# A nanobody against the ribonuclease VapC

Our starting design was a nanobody that sat against a largely helical face of VapC, a ribonuclease from Pseudomonadota. Its CDR2 loop lay across the helices, with support from CDR1, CDR3 and the framework. Every structure and binding outcome here came from a model, and none was measured.

Target: MKSTDTLVDTGFLVALFNDADPHHAGAVGVLRELAGRRLYTVWEVLTEAGHLLDDAGWLNLLRWAAAGRLTILTSDPADLSEIADFTERYADGGADLADVALVFAADRTGIYNVLTVDRKDFDRYRSPLGKRLKRLWLKD

Starting design: QVQLVESGGGLVQVGGSLRLSCVVSGSYSEGANIGWYRQAPGKRREMVADIILIDTTYYAGSVKGRFTISRDNAKKTSYLQMNNVKPEDTGVYYCRLLSRGDYWGQGTQVTVSS

Here is the predicted structure of the unmutated complex.
């Protein structure tokens, strides 16, 4: 994996594919500035995005990924005990499955850059290997 | 409101080339998808080519390598360059803008003759 490889969360994908999202223009701008980076996510994120996007946005996301712009990583069922422990540890902060799956994917791939619309998202998490995710957008 | 107007259709010989244009009037976002679809008589409308977000292109297998989609955001226009056309390319070609709404043009006829 290259040091510029980047994970993408649900909020960033929704911002890209819903042009009424308040972050839409910003997300498109960030995508243009980060041209050349390889983008990755997990099926859990993709599934969550599918519930939040309308049919048109969802179809656009699928075709964009199919064109090679987004690589979808598969979670390992062997991690479920650790995922449960992690979810319990961060329950007060409202950790959801998509966020947790991204954190576990980060350790599995060595990719710790993340695109998100939440200014404080992922800051509190320490991965199972003790690593932190680095947000690339909305740095203040 | 959003309107899409296709032009450039007509008669073209097998192996020839044709360039279609689609002008968007009204609201237009650089992040929106714009694409081309076609419908032959008695068949369902099928995707031909899309531009997704900034510059990601997606092509139907039947046209890949022969057709090229592009757009000029300043002119709010999409182009479909059709090269090495075949009889099966005959049909009505529609542009589609897929964003908050789903907008279609009226279509332009392309007829490939031997």
């Amino acid at each position: 994996m290259k040091s510029t490889d980047t994970l993408v969360d649900t909020g960033f994908l929704v911002a890209l594919f819903n042009d009424a999202d308040p972050h839409h223009a910003g997300a498109v701008g960030v995508l243009r500035e980060l041209a050349g980076r390889r983008l990755y996510t997990v099926w859990e994120v993709l599934t969550e995005a599918g519930h939040l996007l309308d049919d048109a946005g969802w179809l656009n996301l699928l075709r964009w990924a199919a064109a090679g712009r987004l690589t979808i990583l598969t979670s390992d069922p062997a991690d479920l005990s650790e995922i449960a422990d992690f979810t319990e540890r961060y329950a007060d902060g409202g950790a959801d499955l998509a966020d947790v799956a991204l954190v576990f994917a980060a350790d599995r791939t060595g990719i710790y850059n993340v695109l998100t619309v939440d200014r404080k998202d992922f800051d509190r998490y320490r991965s199972p290997l003790g690593k932190r995710l680095k947000r690339l957008w909305l740095k203040d | 409101q959003v309107q899409l107007v296709e032009s450039g259709g007509g008669l073209v010989q097998v192996g020839g080339s044709l360039r279609l244009s689609c002008v968007v009037s009204g609201s237009y976002s650089e992040g929106a998808n714009i694409g081309w679809y076609r419908q032959a008589p008695g068949k369902r409308r099928e995707m031909v080519a899309d531009i997704i977000l900034i510059d990601t292109t997606y092509y139907a297998g039947s046209v890949k390598g022969r057709f090229t989609i592009s757009r000029d955001n300043a002119k709010k226009t999409s182009y479909l360059q059709m090269n090495n056309v075949k009889p099966e390319d005959t049909g009505v070609y529609y542009c589609r803008l897929l964003s908050r709404g789903d907008y279609w043009g009226q279509g332009t006829q392309v007829t490939v003759s031997s």

Numbering is sequential along each chain, not by antibody convention. In CDR2, Ile52 rested on the target's Arg63 and Trp64, Leu53 on its Leu16, Phe17 and Trp64, and Ile54 on its Val28, Leu31 and Arg32. The binder's Tyr37, Asp50 and Tyr58 gathered around target Arg63, while CDR3 reached a target loop at Asp19.

We compared each mutant with the incumbent, the best design so far, on which it was built.

## 1. S99A and R100S

For S99A with R100S, the predicted result was parity with the incumbent. In CDR3, Ala99 lost serine's hydrogen bond to target Asp19, while Ser100 lost arginine's packing there but kept the backbone hydrogen bond. Neither original side chain seemed essential, and the incumbent stayed.

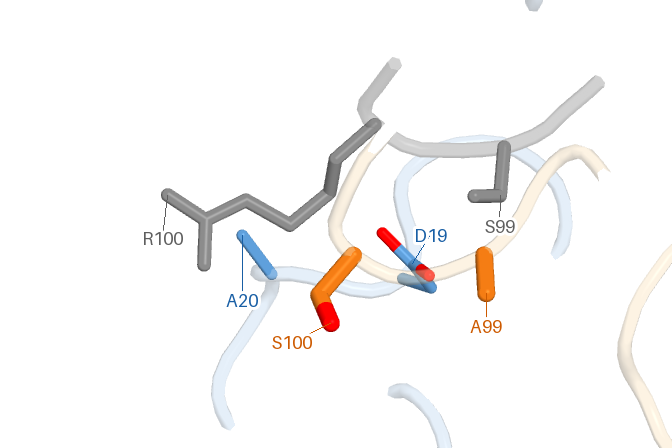
S99A and R100S near target Asp19 and Ala20, with old side chains in gray, new ones in orange and target residues in blue. These views use one predicted model apiece and draw its polar contacts as dashes; the text counts only contacts that most of the models share.

## 2. I52N and I54Q

The I52N, I54Q mutant's predicted affinity fell sharply. The two CDR2 isoleucines had covered helical target residues including Val28, Leu31 and Trp64, and with amides replacing them the binder could not be placed reliably. Polar groups probably suited that greasy surface poorly, though we could not separate the two effects.

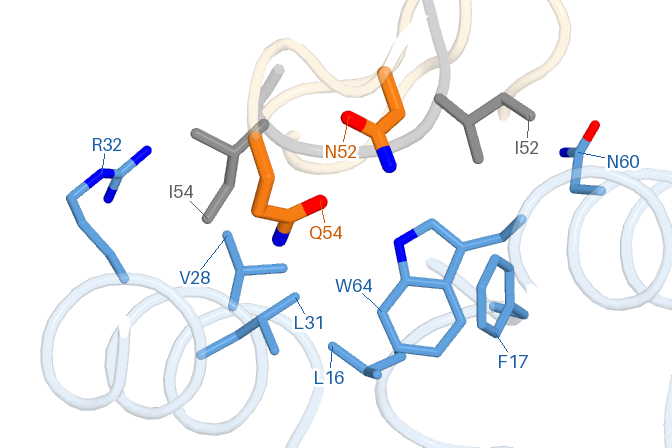
I52N and I54Q, laid onto the incumbent's pose, near target Val28, Leu31, Arg32 and Trp64.

## 3. E30W and T56W

E30W with T56W was expected to bind far more weakly than the incumbent. In CDR1, Glu30 had formed a salt bridge with target Arg32, and in CDR2, Thr56 had touched target Trp64 and Arg69. No trustworthy pose emerged, so crowding by the bulky indoles was only a possible explanation.

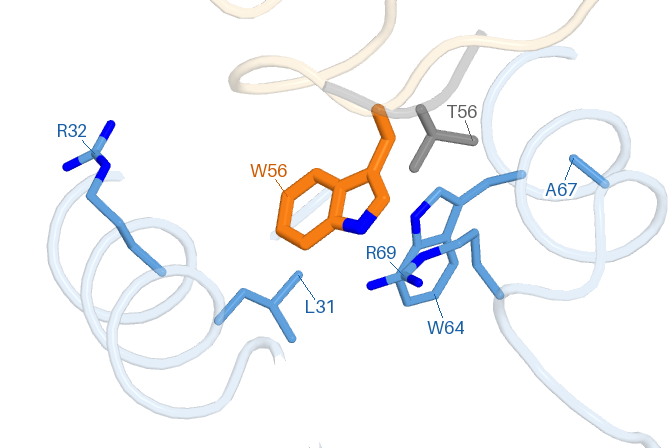
T56W beside target Trp64, Ala67 and Arg69.

## 4. L53Y and S99N

Modelled against the target, L53Y with S99N showed a large loss in affinity. Leu53 had nestled among the target's Leu16, Phe17 and Trp64, and Ser99 had hydrogen-bonded to its Asp19. The mutant's placement was uncertain. Since position 99 had tolerated alanine, suspicion fell on pushing tyrosine's ring and hydroxyl into a hydrophobic pocket.

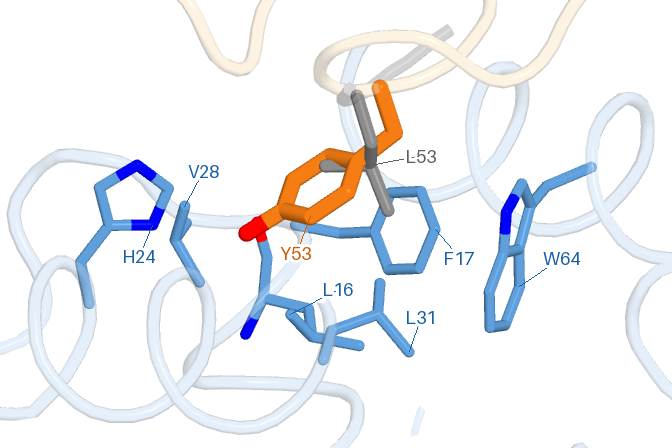
L53Y among target Leu16, Phe17, Val28 and Trp64.

## 5. T56S and R100S

With T56S and R100S, the binder was expected to bind less tightly. Ser56 hydrogen-bonded to target Trp64 and Arg69 but gave up threonine's packing, while Ser100 again kept only its backbone bond to target Asp19. Perhaps nonpolar contact with Arg69 was worth more than an added hydrogen bond, for which water competes.

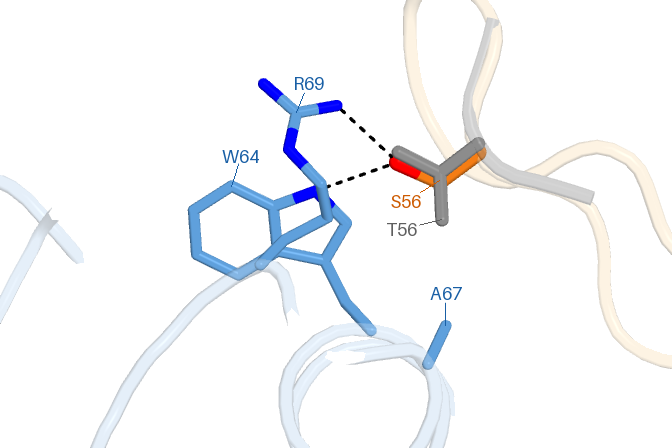
T56S with target Trp64, Ala67 and Arg69.

## 6. L53G and I54L

For L53G with I54L, the computed result was a heavy loss relative to the incumbent. Glycine removed the side chain that had met target Leu16, Phe17 and Trp64, and the model found no convincing pose. An emptied pocket and a looser CDR2 seemed likelier causes than the conservative substitution next door.

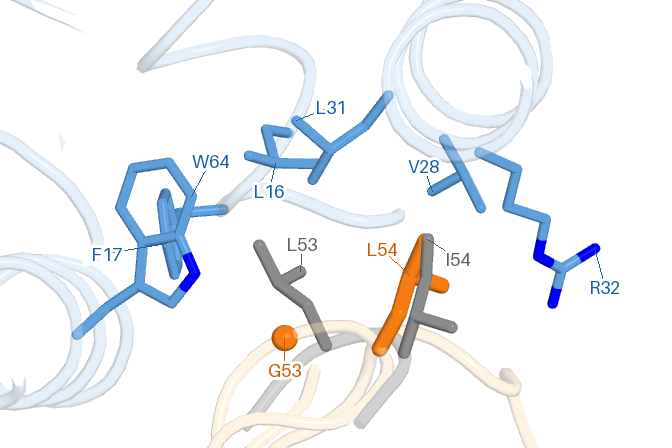
L53G and I54L facing target Leu16, Phe17, Leu31 and Trp64.

## 7. E30Q and L98W

The E30Q, L98W mutant's predicted affinity was roughly maintained. Gln30 traded the salt bridge to target Arg32 for a hydrogen bond and leaned on target Val28. In CDR3, Trp98 kept leucine's contact with target Ala56 and also reached target Asp19. The added contacts brought no net advantage, so neither substitution was kept.

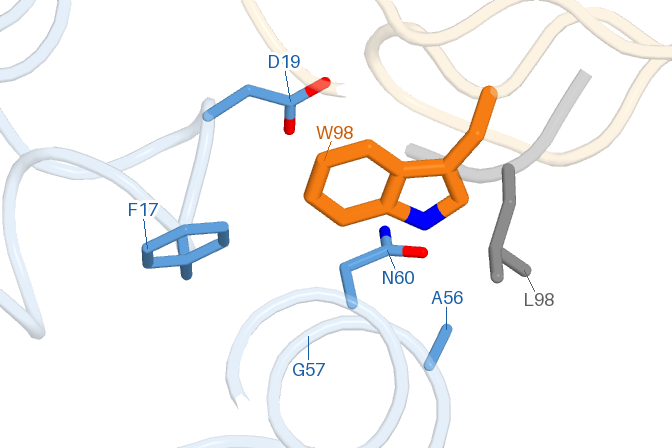
L98W near target Asp19, Ala56 and Asn60.

## 8. I52T and L53G

I52T with L53G was predicted to show much weaker binding than the incumbent. Both original side chains had pressed against target Trp64, and without them no dependable pose was found. Stripping so much hydrophobic surface from CDR2 presumably cost the loop its anchor.

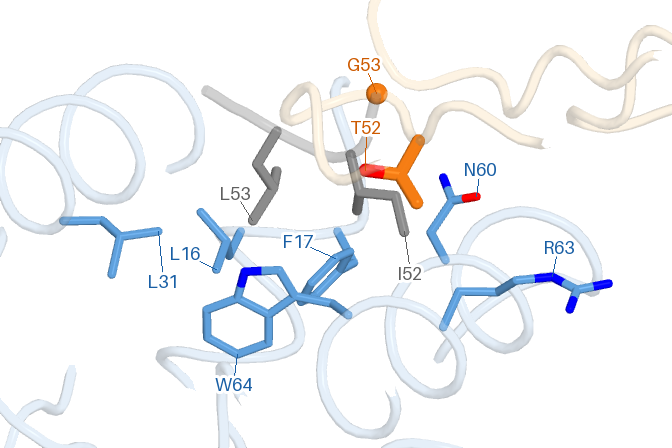
I52T and L53G opposite target Leu16, Phe17, Arg63 and Trp64.

## 9. N33A and T56A

Modelled against the target, N33A with T56A gave a gain in affinity, and both substitutions were carried forward. In CDR1, Ala33 only grazed target Asn60, where asparagine had packed. The binder's Ala56 let go of target Trp64 but stayed against target Arg69. Meanwhile, binder Leu98 gained a backbone hydrogen bond to target Asn60, and binder Arg100 lost its own to target Asp19. The smaller side chains may have let the nanobody settle differently, but neither could take the credit alone.

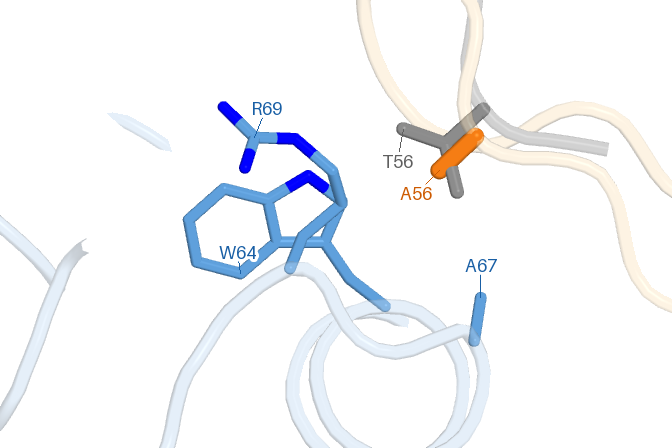
T56A next to target Trp64, Ala67 and Arg69.

## 10. I54L and R100S

With I54L and R100S, the binder was expected to bind more tightly, and this mutant became the incumbent. Leu54 lay on target Leu31 and Arg32, just as isoleucine had. Arg100 had packed against the target's Asp19 and Ala20, whereas Ser100 merely brushed its Asp19 and Asp54. These contacts did not explain the gain, although the result pointed to glycine as the trouble in mutant 6.

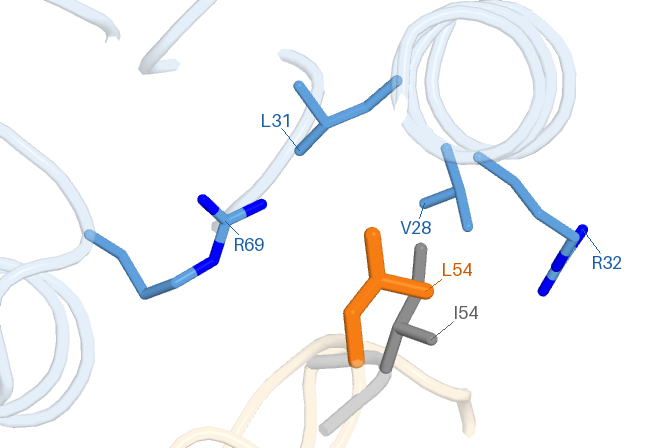
I54L alongside target Val28, Leu31, Arg32 and Arg69.

## 11. I52V and S100A

For I52V with S100A, the prediction was a large loss relative to the incumbent. Ile52 had spanned target Asn60, Arg63 and Trp64, but valine, one carbon smaller, reached only Trp64. Binder position 100 made only glancing contact before and after, so the shorter reach at 52 was the likelier cause.

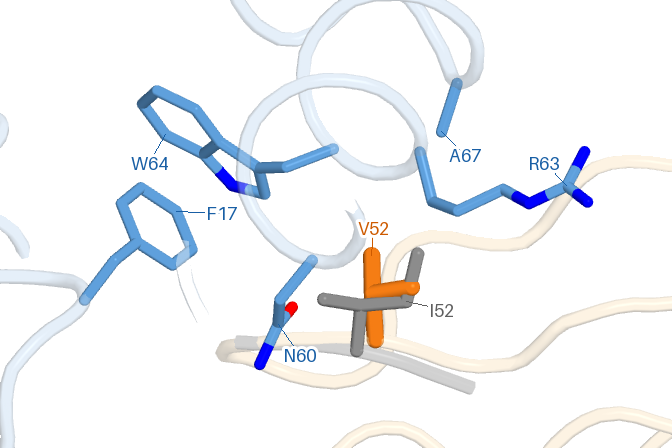
I52V near target Asn60, Arg63 and Trp64.

## 12. L53F and L54W

The L53F, L54W mutant's computed affinity decreased. Phe53 kept leucine's packing partners and added target Leu31, but lost a backbone hydrogen bond to target Trp64. Trp54 still lay on target Leu31 and Arg32. At target Arg69, packing by binder Ala56 gave way to a backbone hydrogen bond with binder Asp55. The larger rings may have nudged CDR2 out of its seat.

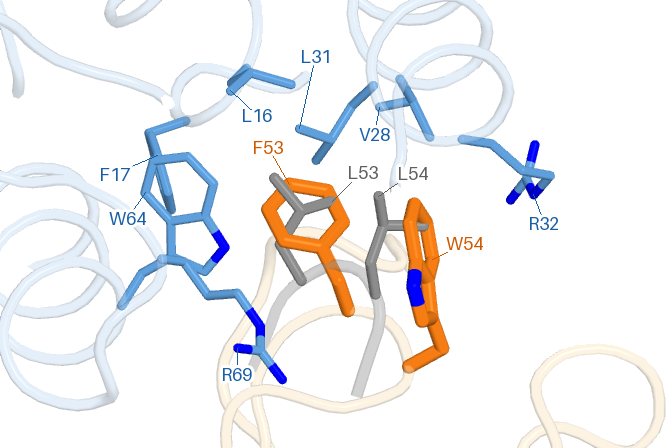
L53F and L54W with target Phe17, Leu31, Arg32, Trp64 and Arg69.

## 13. S29K and T57L

S29K with T57L was expected to bind about on par with the incumbent, and was not kept. In CDR1, Ser29 had packed against target Asp19 and hydrogen-bonded to it, and lysine did likewise, bonding to its backbone. Binder position 57 only skimmed target Ala67 either way. A backbone hydrogen bond again appeared between binder Asp55 and target Arg69, without evident benefit.

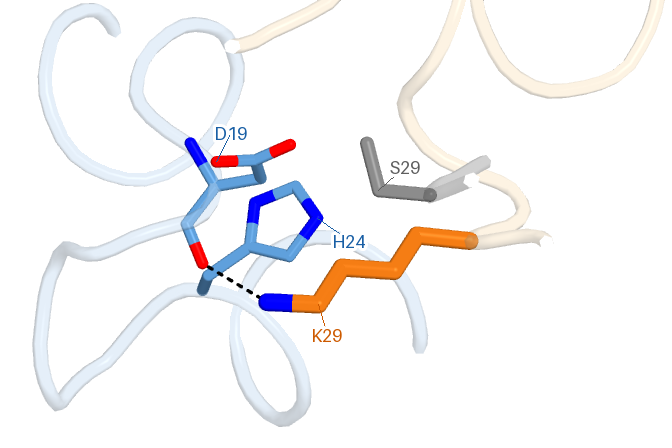
S29K beside target Asp19 and His24.

## 14. S29Y and S99D

Modelled against the target, S29Y with S99D showed a steep loss in affinity. The nanobody took a different pose, in which Tyr29 had no stable partner and Asp99 lay loosely by target Gly36 and Arg69. Both serines had been near target Asp19, so a bulky ring, a repelling negative charge or both may have dislodged the binder.

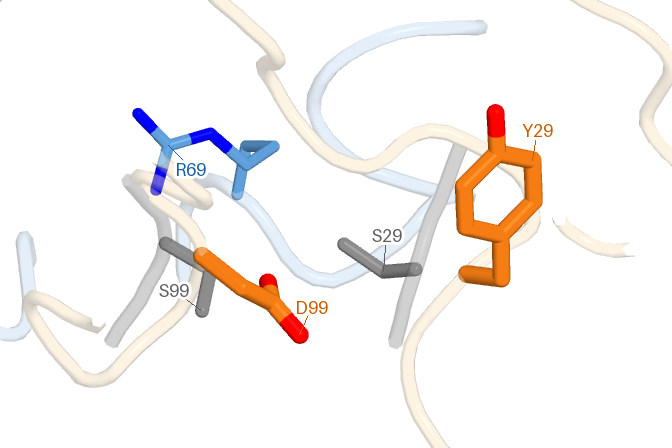
S29Y and S99D with target Arg69, the old binder laid onto the new pose.

## 15. I52L and L98R

With I52L and L98R, the binder was expected to bind more tightly, and both substitutions were kept. Leu52 gave up target Trp64 but held target Asn60 and Arg63, the contacts valine had lost. Arg98 preserved leucine's packing on the target's Ala56 and Leu59 and the backbone bond to its Asn60, then added packing and another hydrogen bond at Asn60. That fuller engagement may have outweighed the nearby positive charge of target Arg63, though neither substitution was tested alone.

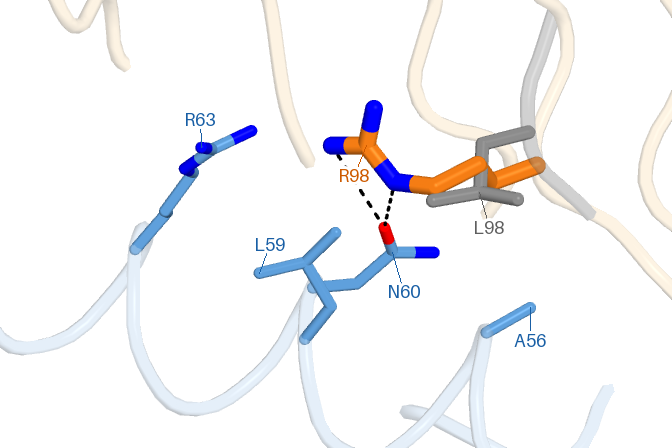
L98R among target Ala56, Leu59, Asn60 and Arg63.

## What this target wants from a binder

The best design overall was mutant 15, which carried N33A, I52L, I54L, T56A, L98R and R100S. It was predicted to bind far better than the start, with a confidently modelled interface.

Final design: QVQLVESGGGLVQVGGSLRLSCVVSGSYSEGAAIGWYRQAPGKRREMVADILLLDATYYAGSVKGRFTISRDNAKKTSYLQMNNVKPEDTGVYYCRLRSSGDYWGQGTQVTVSS

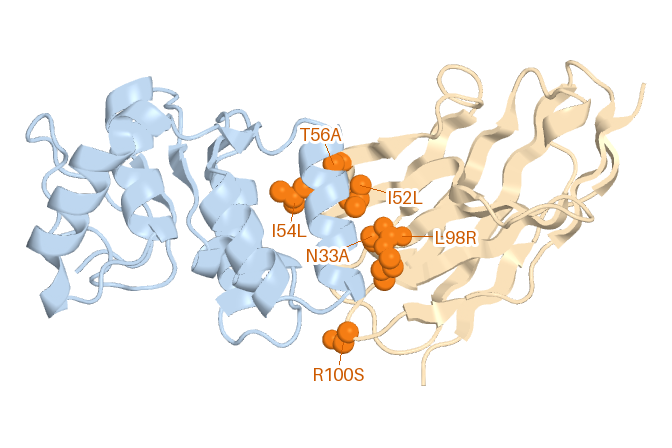
The final complex, with the target in pale blue, the binder in pale orange and side chains that differ from the start as orange spheres.

Because the substitutions came in pairs, our lessons about single positions are inferences. Above all, the predictions favored medium-sized aliphatic side chains in CDR2: Leu52 against the target's Asn60 and Arg63, Leu53 among its Leu16, Phe17, Val28 and Trp64, and Leu54 on its Leu31 and Arg32.

Around that core, the binder's Tyr37, Asp50 and Tyr58, which were never varied, held target Arg63 by a hydrogen bond, a salt bridge and packing, respectively. The favored design had small alanines at 33 and 56, and a long, hydrogen-bonding arginine at 98 to engage target Asn60. Its serines at 29, 99 and 100 bonded to target Asp19, at positions that tolerated some variation.

The predictions argued against polar or shortened side chains at binder positions 52 to 54, aromatic rings at 53, 54 and 56, and the pairing of a ring at 29 with a negative charge at 99 beside target Asp19.